# Design review: a minibinder for Strongyloididae inhibitor of growth protein

The target was the inhibitor of growth protein from Strongyloididae.

Target sequence: MLQDSLSGSFYHAKTALGENLKKIRHLDDEWCQLHKIYDEQFSEYTNIVLNGGNPNEEKILFDKCLSLVERIKLISEEKRKLAREASDNINSHLETVNDICRVISDKIREASAADTSIKRKGLSKKGDKRKEVVIKEELEVNEVLNKDTVVAMENEPIYCICREVAYGSMIQCDNDKCPIQWFHLECVKVTEIPKDDELWFCDKCSAKKSTKRKN

Starting binder sequence: MKKKRRFSSSFRSSRAEEVLEFLFDIIEPLIKKLLSKGNGNKESKKIAKEIKKILIKMRKEIVKNYIDRD

Modelled complex:
Amino acid sequence: MLQDSLSGSFYHAKTALGENLKKIRHLDDEWCQLHKIYDEQFSEYTNIVLNGGNPNEEKILFDKCLSLVERIKLISEEKRKLAREASDNINSHLETVNDICRVISDKIREASAADTSIKRKGLSKKGDKRKEVVIKEELEVNEVLNKDTVVAMENEPIYCICREVAYGSMIQCDNDKCPIQWFHLECVKVTEIPKDDELWFCDKCSAKKSTKRKN
Amino acid sequence: MKKKRRFSSSFRSSRAEEVLEFLFDIIEPLIKKLLSKGNGNKESKKIAKEIKKILIKMRKEIVKNYIDRD
């Protein structure tokens, strides 16, 4: 039940996150275009001000710069709203994973208690020991989860032949058994992203796929 | 069914979005691995912890790059 809920919930979350990221990408494109226009307009404005321009020209350019700033601000606010939605989505899944961790811990404890009960034939204090063990394990799990939350920020996954964290554009090797899977575009010297229907293999997997016996 | 996902650098102002999509794509096989291993063993607990680390990193990137920008 919990495992089935996670699989379905994660698929929904992946779709929703992907849609939000597409919207953010579109807004980033518009932000960059407006920022270029603003930089040009502001340069022109300051040049006229410094060179003793006519006051009407200065006001017109200033009002144009102000209008661009307001549009850029609105785009940034919409990006922030979309990012908050994505963050809330991720928080929901963190809660689900924490519940799974708790279920797994409980099952490990139940198996251990059954073994202890068999070996401890004749102990009449089973209830007391069971209560004490449960309390200790619950405290230990909470401590580990808190430490994992803090420490997780220090241990980022590494990828590619360069063994660095993910950055920039990444490409996935189409060999399902590739030991690395993910590569930085610049590290594998890919100048253009392959099309969706075009297969790509890393150098190691490409050499493995080289077939002199096929003709 | 395998979905190929290729990252693009068309958005030069936001590397965080590319990192987020990448992190999301690597978490999916970990979810499948967790479901196939069943529950109540140490390997399942280790996989669940790894999924948690990736989710925390994704949230941190979103907050850092899109919410706390002042």

All structures and binding outcomes here were predicted by computation, and none was measured.

## 1. Candidate E21M

In the predictions, E21M appeared to boost binding. Binder E21, on helix 1, had formed a salt bridge with target R25, whereas methionine lay against target K14 and G18 in a shifted pose. Glycine leaves room on a helix surface, which a flexible nonpolar side chain may have filled. The substitution was carried forward.

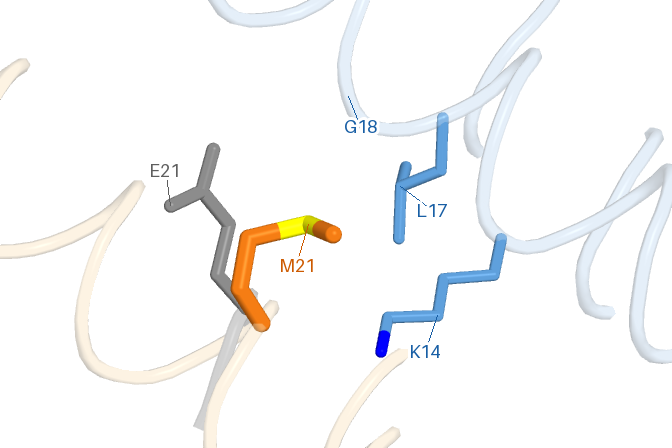
E21M near target K14, L17 and G18, with the old side chain gray, the new one orange and target residues blue. Each close-up shows one of several predicted models, with close polar atoms joined by dashes; some don't hold up in repeat predictions, and the text doesn't count them.

## 2. Candidate F7K and I51M

F7K and I51M, placed in the best design so far, left predicted binding about where it was. Binder F7 had rested on target M170 and W182, while lysine found no lasting partner. On helix 2, methionine met target V97 as isoleucine had. Neither substitution was kept.

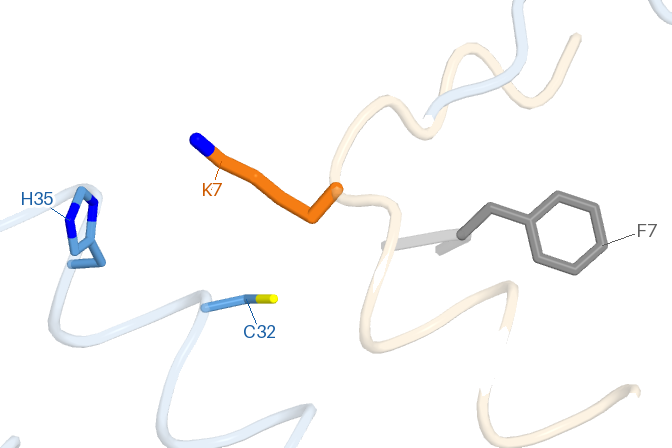
F7K, shown with target C32 and H35.

## 3. Candidate K4Q and L35Y

Computed affinity following K4Q and L35Y turned out essentially unchanged. Binder position 4 made no stable contact in either form, and tyrosine at 35 leaned on target Q3 as leucine had, so the larger ring gained no new partner. Both were set aside.

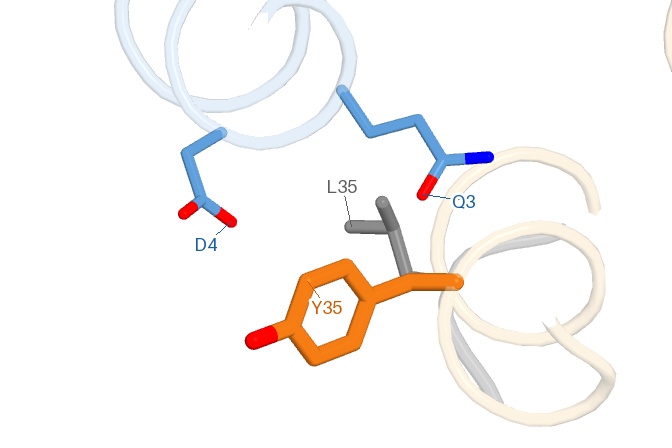
L35Y, shown with target Q3 and D4.

## 4. Candidate K52V and I54E

K52V with I54E gave a worse predicted binder and was dropped. Binder K52 had hydrogen-bonded to target N98, whereas the shorter valine touched target V97. Binder position 54 had no consistent target contact before or after. Either the lost bond or a charge disturbing the binder's own packing could have been responsible.

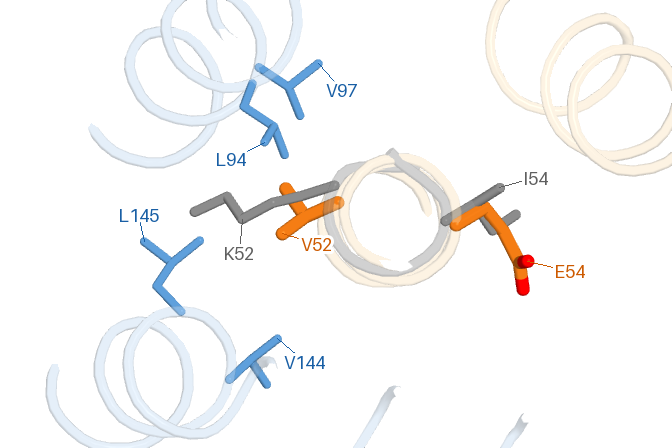
K52V and I54E, shown with target L94, V97, V144 and L145.

## 5. Candidate S9E and K57R

With S9E and K57R introduced, modelled binding held about steady. Neither binder position engaged the target reliably with either side chain. The pose moved and binder F7 left target M170, at no evident cost. The pair was not retained.

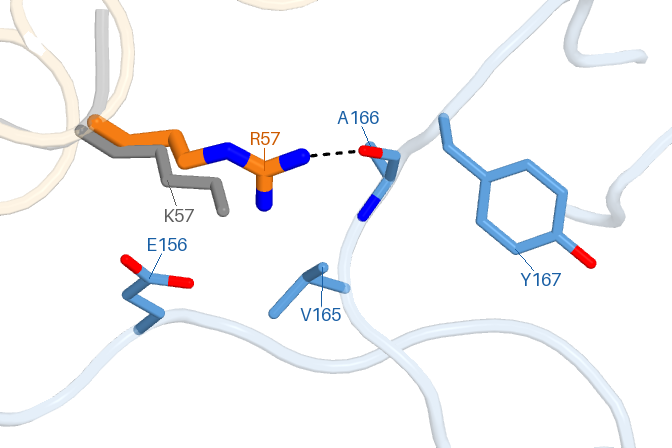
K57R, shown with target E156, V165, A166 and Y167.

## 6. Candidate F11E

Introducing F11E kept predicted affinity roughly level. Binder F11 had sat against target A166. Glutamate gave up that contact, and binder F7 also parted from target M170, suggesting that these aromatic contacts early in helix 1 contributed little. The substitution was not adopted.

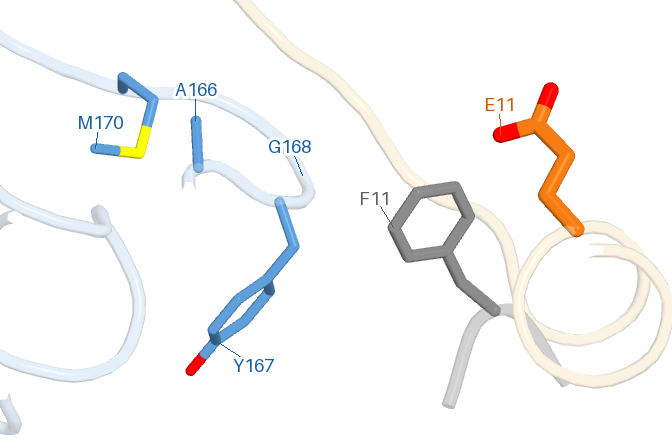
F11E, shown with target A166, Y167, G168 and M170.

## 7. Candidate R59I and I62A

As modelled, R59I and I62A appeared to compromise binding severely, and both were discarded. Binder R59 had hydrogen-bonded to target N91, and binder I62 had nestled against target A86, S87 and I90. The candidate could not be placed reliably, so its contacts were unknown. Isoleucine cannot make that hydrogen bond and alanine fills less space, and either loss might have undermined helix 2's grip.

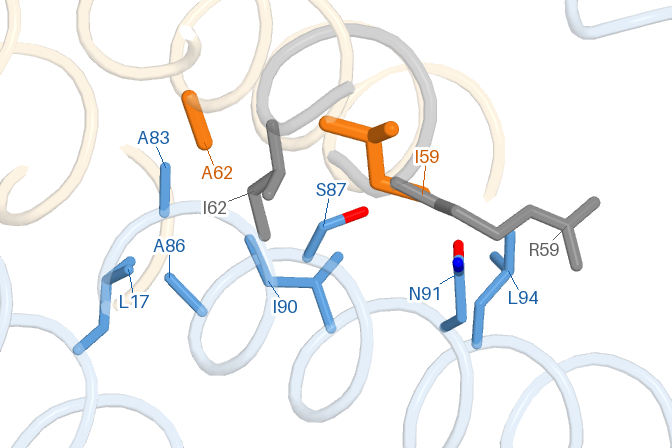
R59I and I62A, shown with target residues including A86, S87, I90 and N91.

## 8. Candidate L55R and K57L

L55R and K57L, placed in the best design so far, shifted predicted binding sharply for the worse. Binder L55 had sat among target F10, H93, L94 and V97, while binder K57 had lacked a regular partner. No trustworthy bound arrangement emerged. Forcing arginine's charge into a largely nonpolar patch was the likelier cause, though it was not tested alone. Neither substitution was kept.

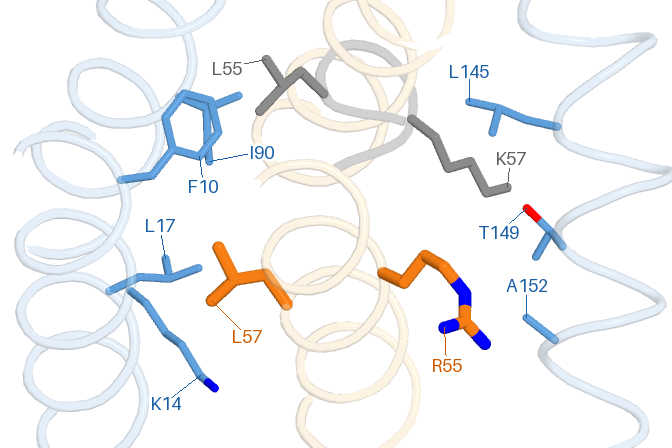
L55R and K57L laid onto the earlier pose, with target residues including F10, K14, L17 and I90.

## 9. Candidate N41I

Predicted affinity following N41I turned out lower, and asparagine stayed. This binder loop position touched target I108 with either side chain, although the pose changed. The contacts did not explain the decline, but asparagine may have allowed a loop shape that branched isoleucine disfavors.

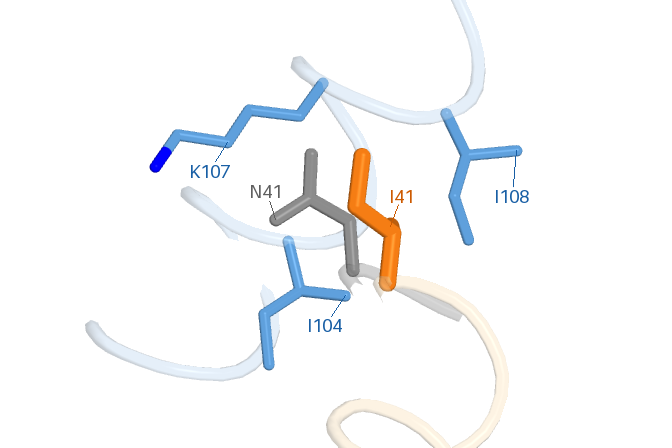
N41I, shown with target I104, K107 and I108.

## 10. Candidate E28L and K45L

E28L with K45L gave a far better predicted binder. Binder E28 had only grazed target K14, whereas leucine settled against target F10 and Y11. At binder position 45, leucine kept lysine's contacts with target I104 and I108, lost its hydrogen bond to target S105 and added target C101.

As the pose adjusted, binder I31 reached target L6 and S7, and binder N39 reached target K107. Binder F7, F24 and N41 lost touch with target M170, F10 and I108, respectively. Covering nonpolar surface with leucines instead of charged residues probably drove the gain, though their shares could not be separated. Both were carried forward alongside E21M.

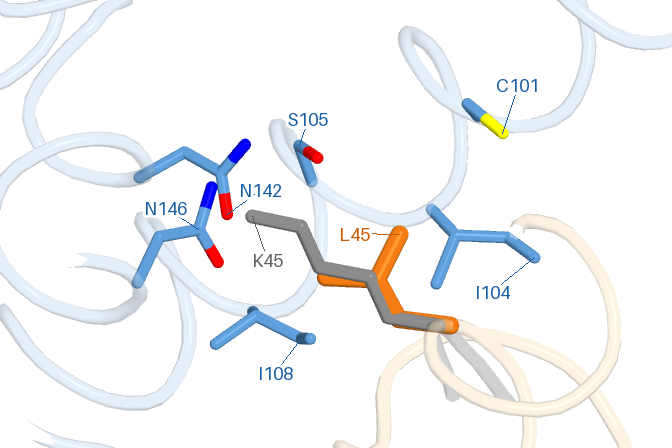
K45L, shown with target residues including C101, I104, S105 and I108.

## 11. Candidate I56K

With I56K introduced, expected binding stayed much the same. Lysine lay against target L94 as isoleucine had, despite a shift in pose, perhaps because its hydrocarbon stem could supply similar packing. The binder retained I56.

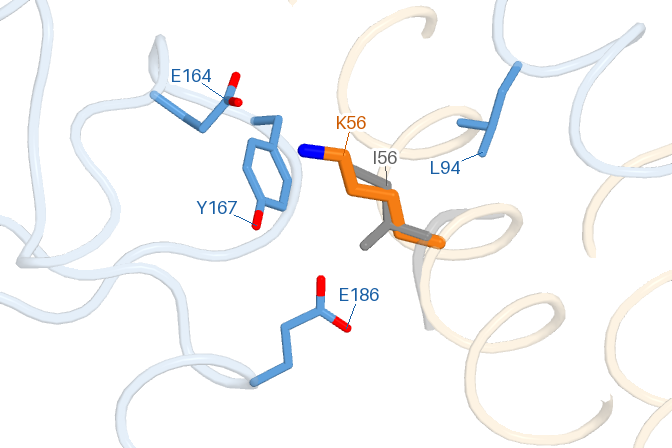
I56K, shown with target L94, E164, Y167 and E186.

## 12. Candidate S8N and S10L

Introducing S8N and S10L roughly preserved computed affinity. Binder position 8 remained without a stable partner, while position 10 exchanged a hydrogen bond to target D29 for packing against target C32. Those interactions may have been of similar worth, or both minor. The pair was set aside.

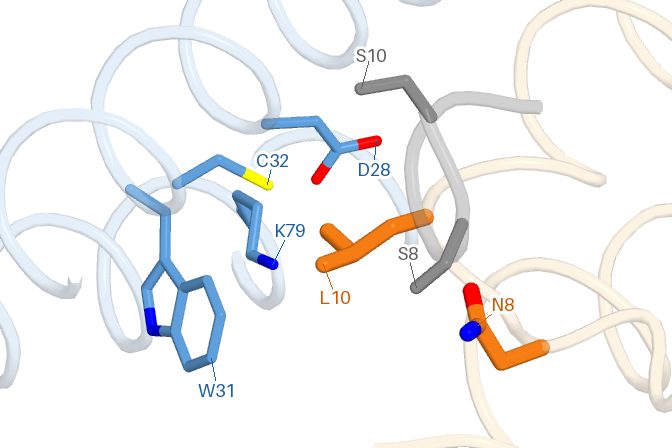
S8N and S10L, shown with target D28, W31, C32 and K79.

## 13. Candidate S10L and D70N

In the predictions, S10L with D70N appeared to be neutral. Leucine again gave up the hydrogen bond to target D29, this time only brushing target D28. At the binder's end, asparagine skimmed target K79 and R80, where aspartate had made no lasting contact. These positions seemed peripheral, and neither substitution was kept.

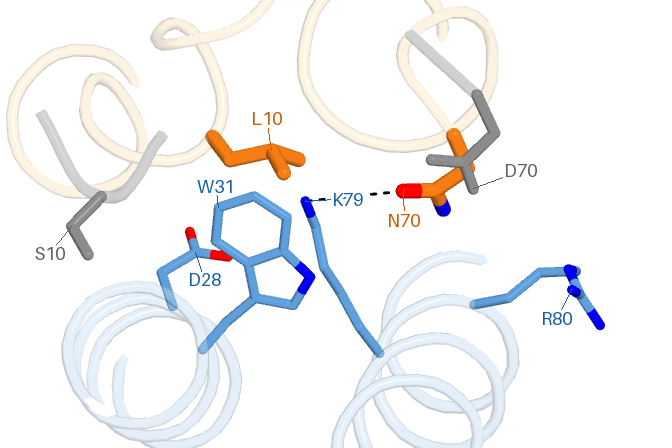
S10L and D70N, shown with target D28, W31, K79 and R80.

## 14. Candidate N39V and S44N

N39V and S44N, placed in the best design so far, left modelled binding about level and were not adopted. Binder position 39 lost its contact with target K107, and position 44 stayed in marginal contact with target I104. In the altered pose, target Q3 traded packing with binder L35 for a backbone hydrogen bond with binder K32. Binder L34 and N41 met target I100 and I108, respectively, possibly offsetting the losses.

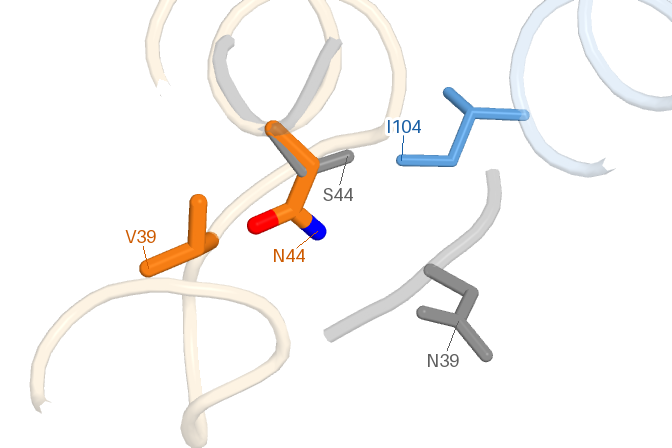
N39V and S44N, shown with target I104.

## 15. Candidate G40N and K53E

Predicted affinity following G40N and K53E turned out essentially unchanged. Binder G40 had lightly touched target I104, K107 and I108, as binder K53 had target A152, M153 and E154. Neither replacement held these apparently dispensable contacts. In the binder's loop, N41 regained target I108 while N39 left target K107. The pair was not retained.

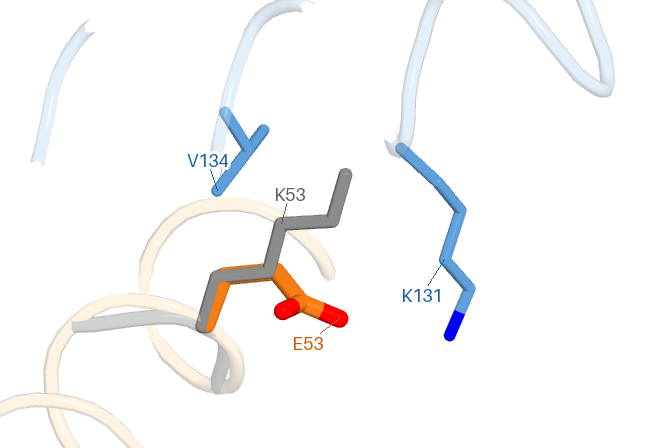
K53E, shown with target K131 and V134.

## The final design and what the predictions favored

The best design overall was candidate 10, carrying E21M, E28L and K45L. It was predicted to bind far better than the starting design, with a confidently modelled interface.

Final binder sequence: MKKKRRFSSSFRSSRAEEVLMFLFDIILPLIKKLLSKGNGNKESLKIAKEIKKILIKMRKEIVKNYIDRD

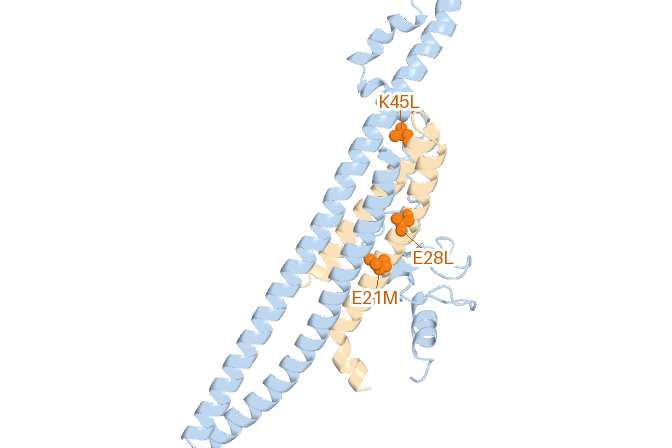
The final complex, with the target pale blue, the binder pale orange and the E21M, E28L and K45L side chains as orange spheres.

The predictions favored nonpolar side chains laid along the target's helices. On binder helix 1, M21 covered target K14, L17 and G18, and L28 covered target F10 and Y11. On binder helix 2, L45 met target C101, I104 and I108. All three replaced charged residues, though the leucines were only tested together. Binder F24, I27 and I31 added further packing but were never varied.

The rest of helix 2 appeared to need both bulk and hydrogen bonding. The favored design had binder L55 in the patch around target L94 and V97, binder I62 against target A86 and S87, and the long donors K52 and R59 reaching target N98 and N91. Each of these was inferred from a paired substitution. By contrast, the changes tried near the binder's ends made little predicted difference, and position 56 accepted lysine.

The predictions argued against isoleucine at binder loop position 41 and, less conclusively for each alone, against charge at 54 or 55, a small side chain at 62, and removing the hydrogen-bond donors at 52 and 59.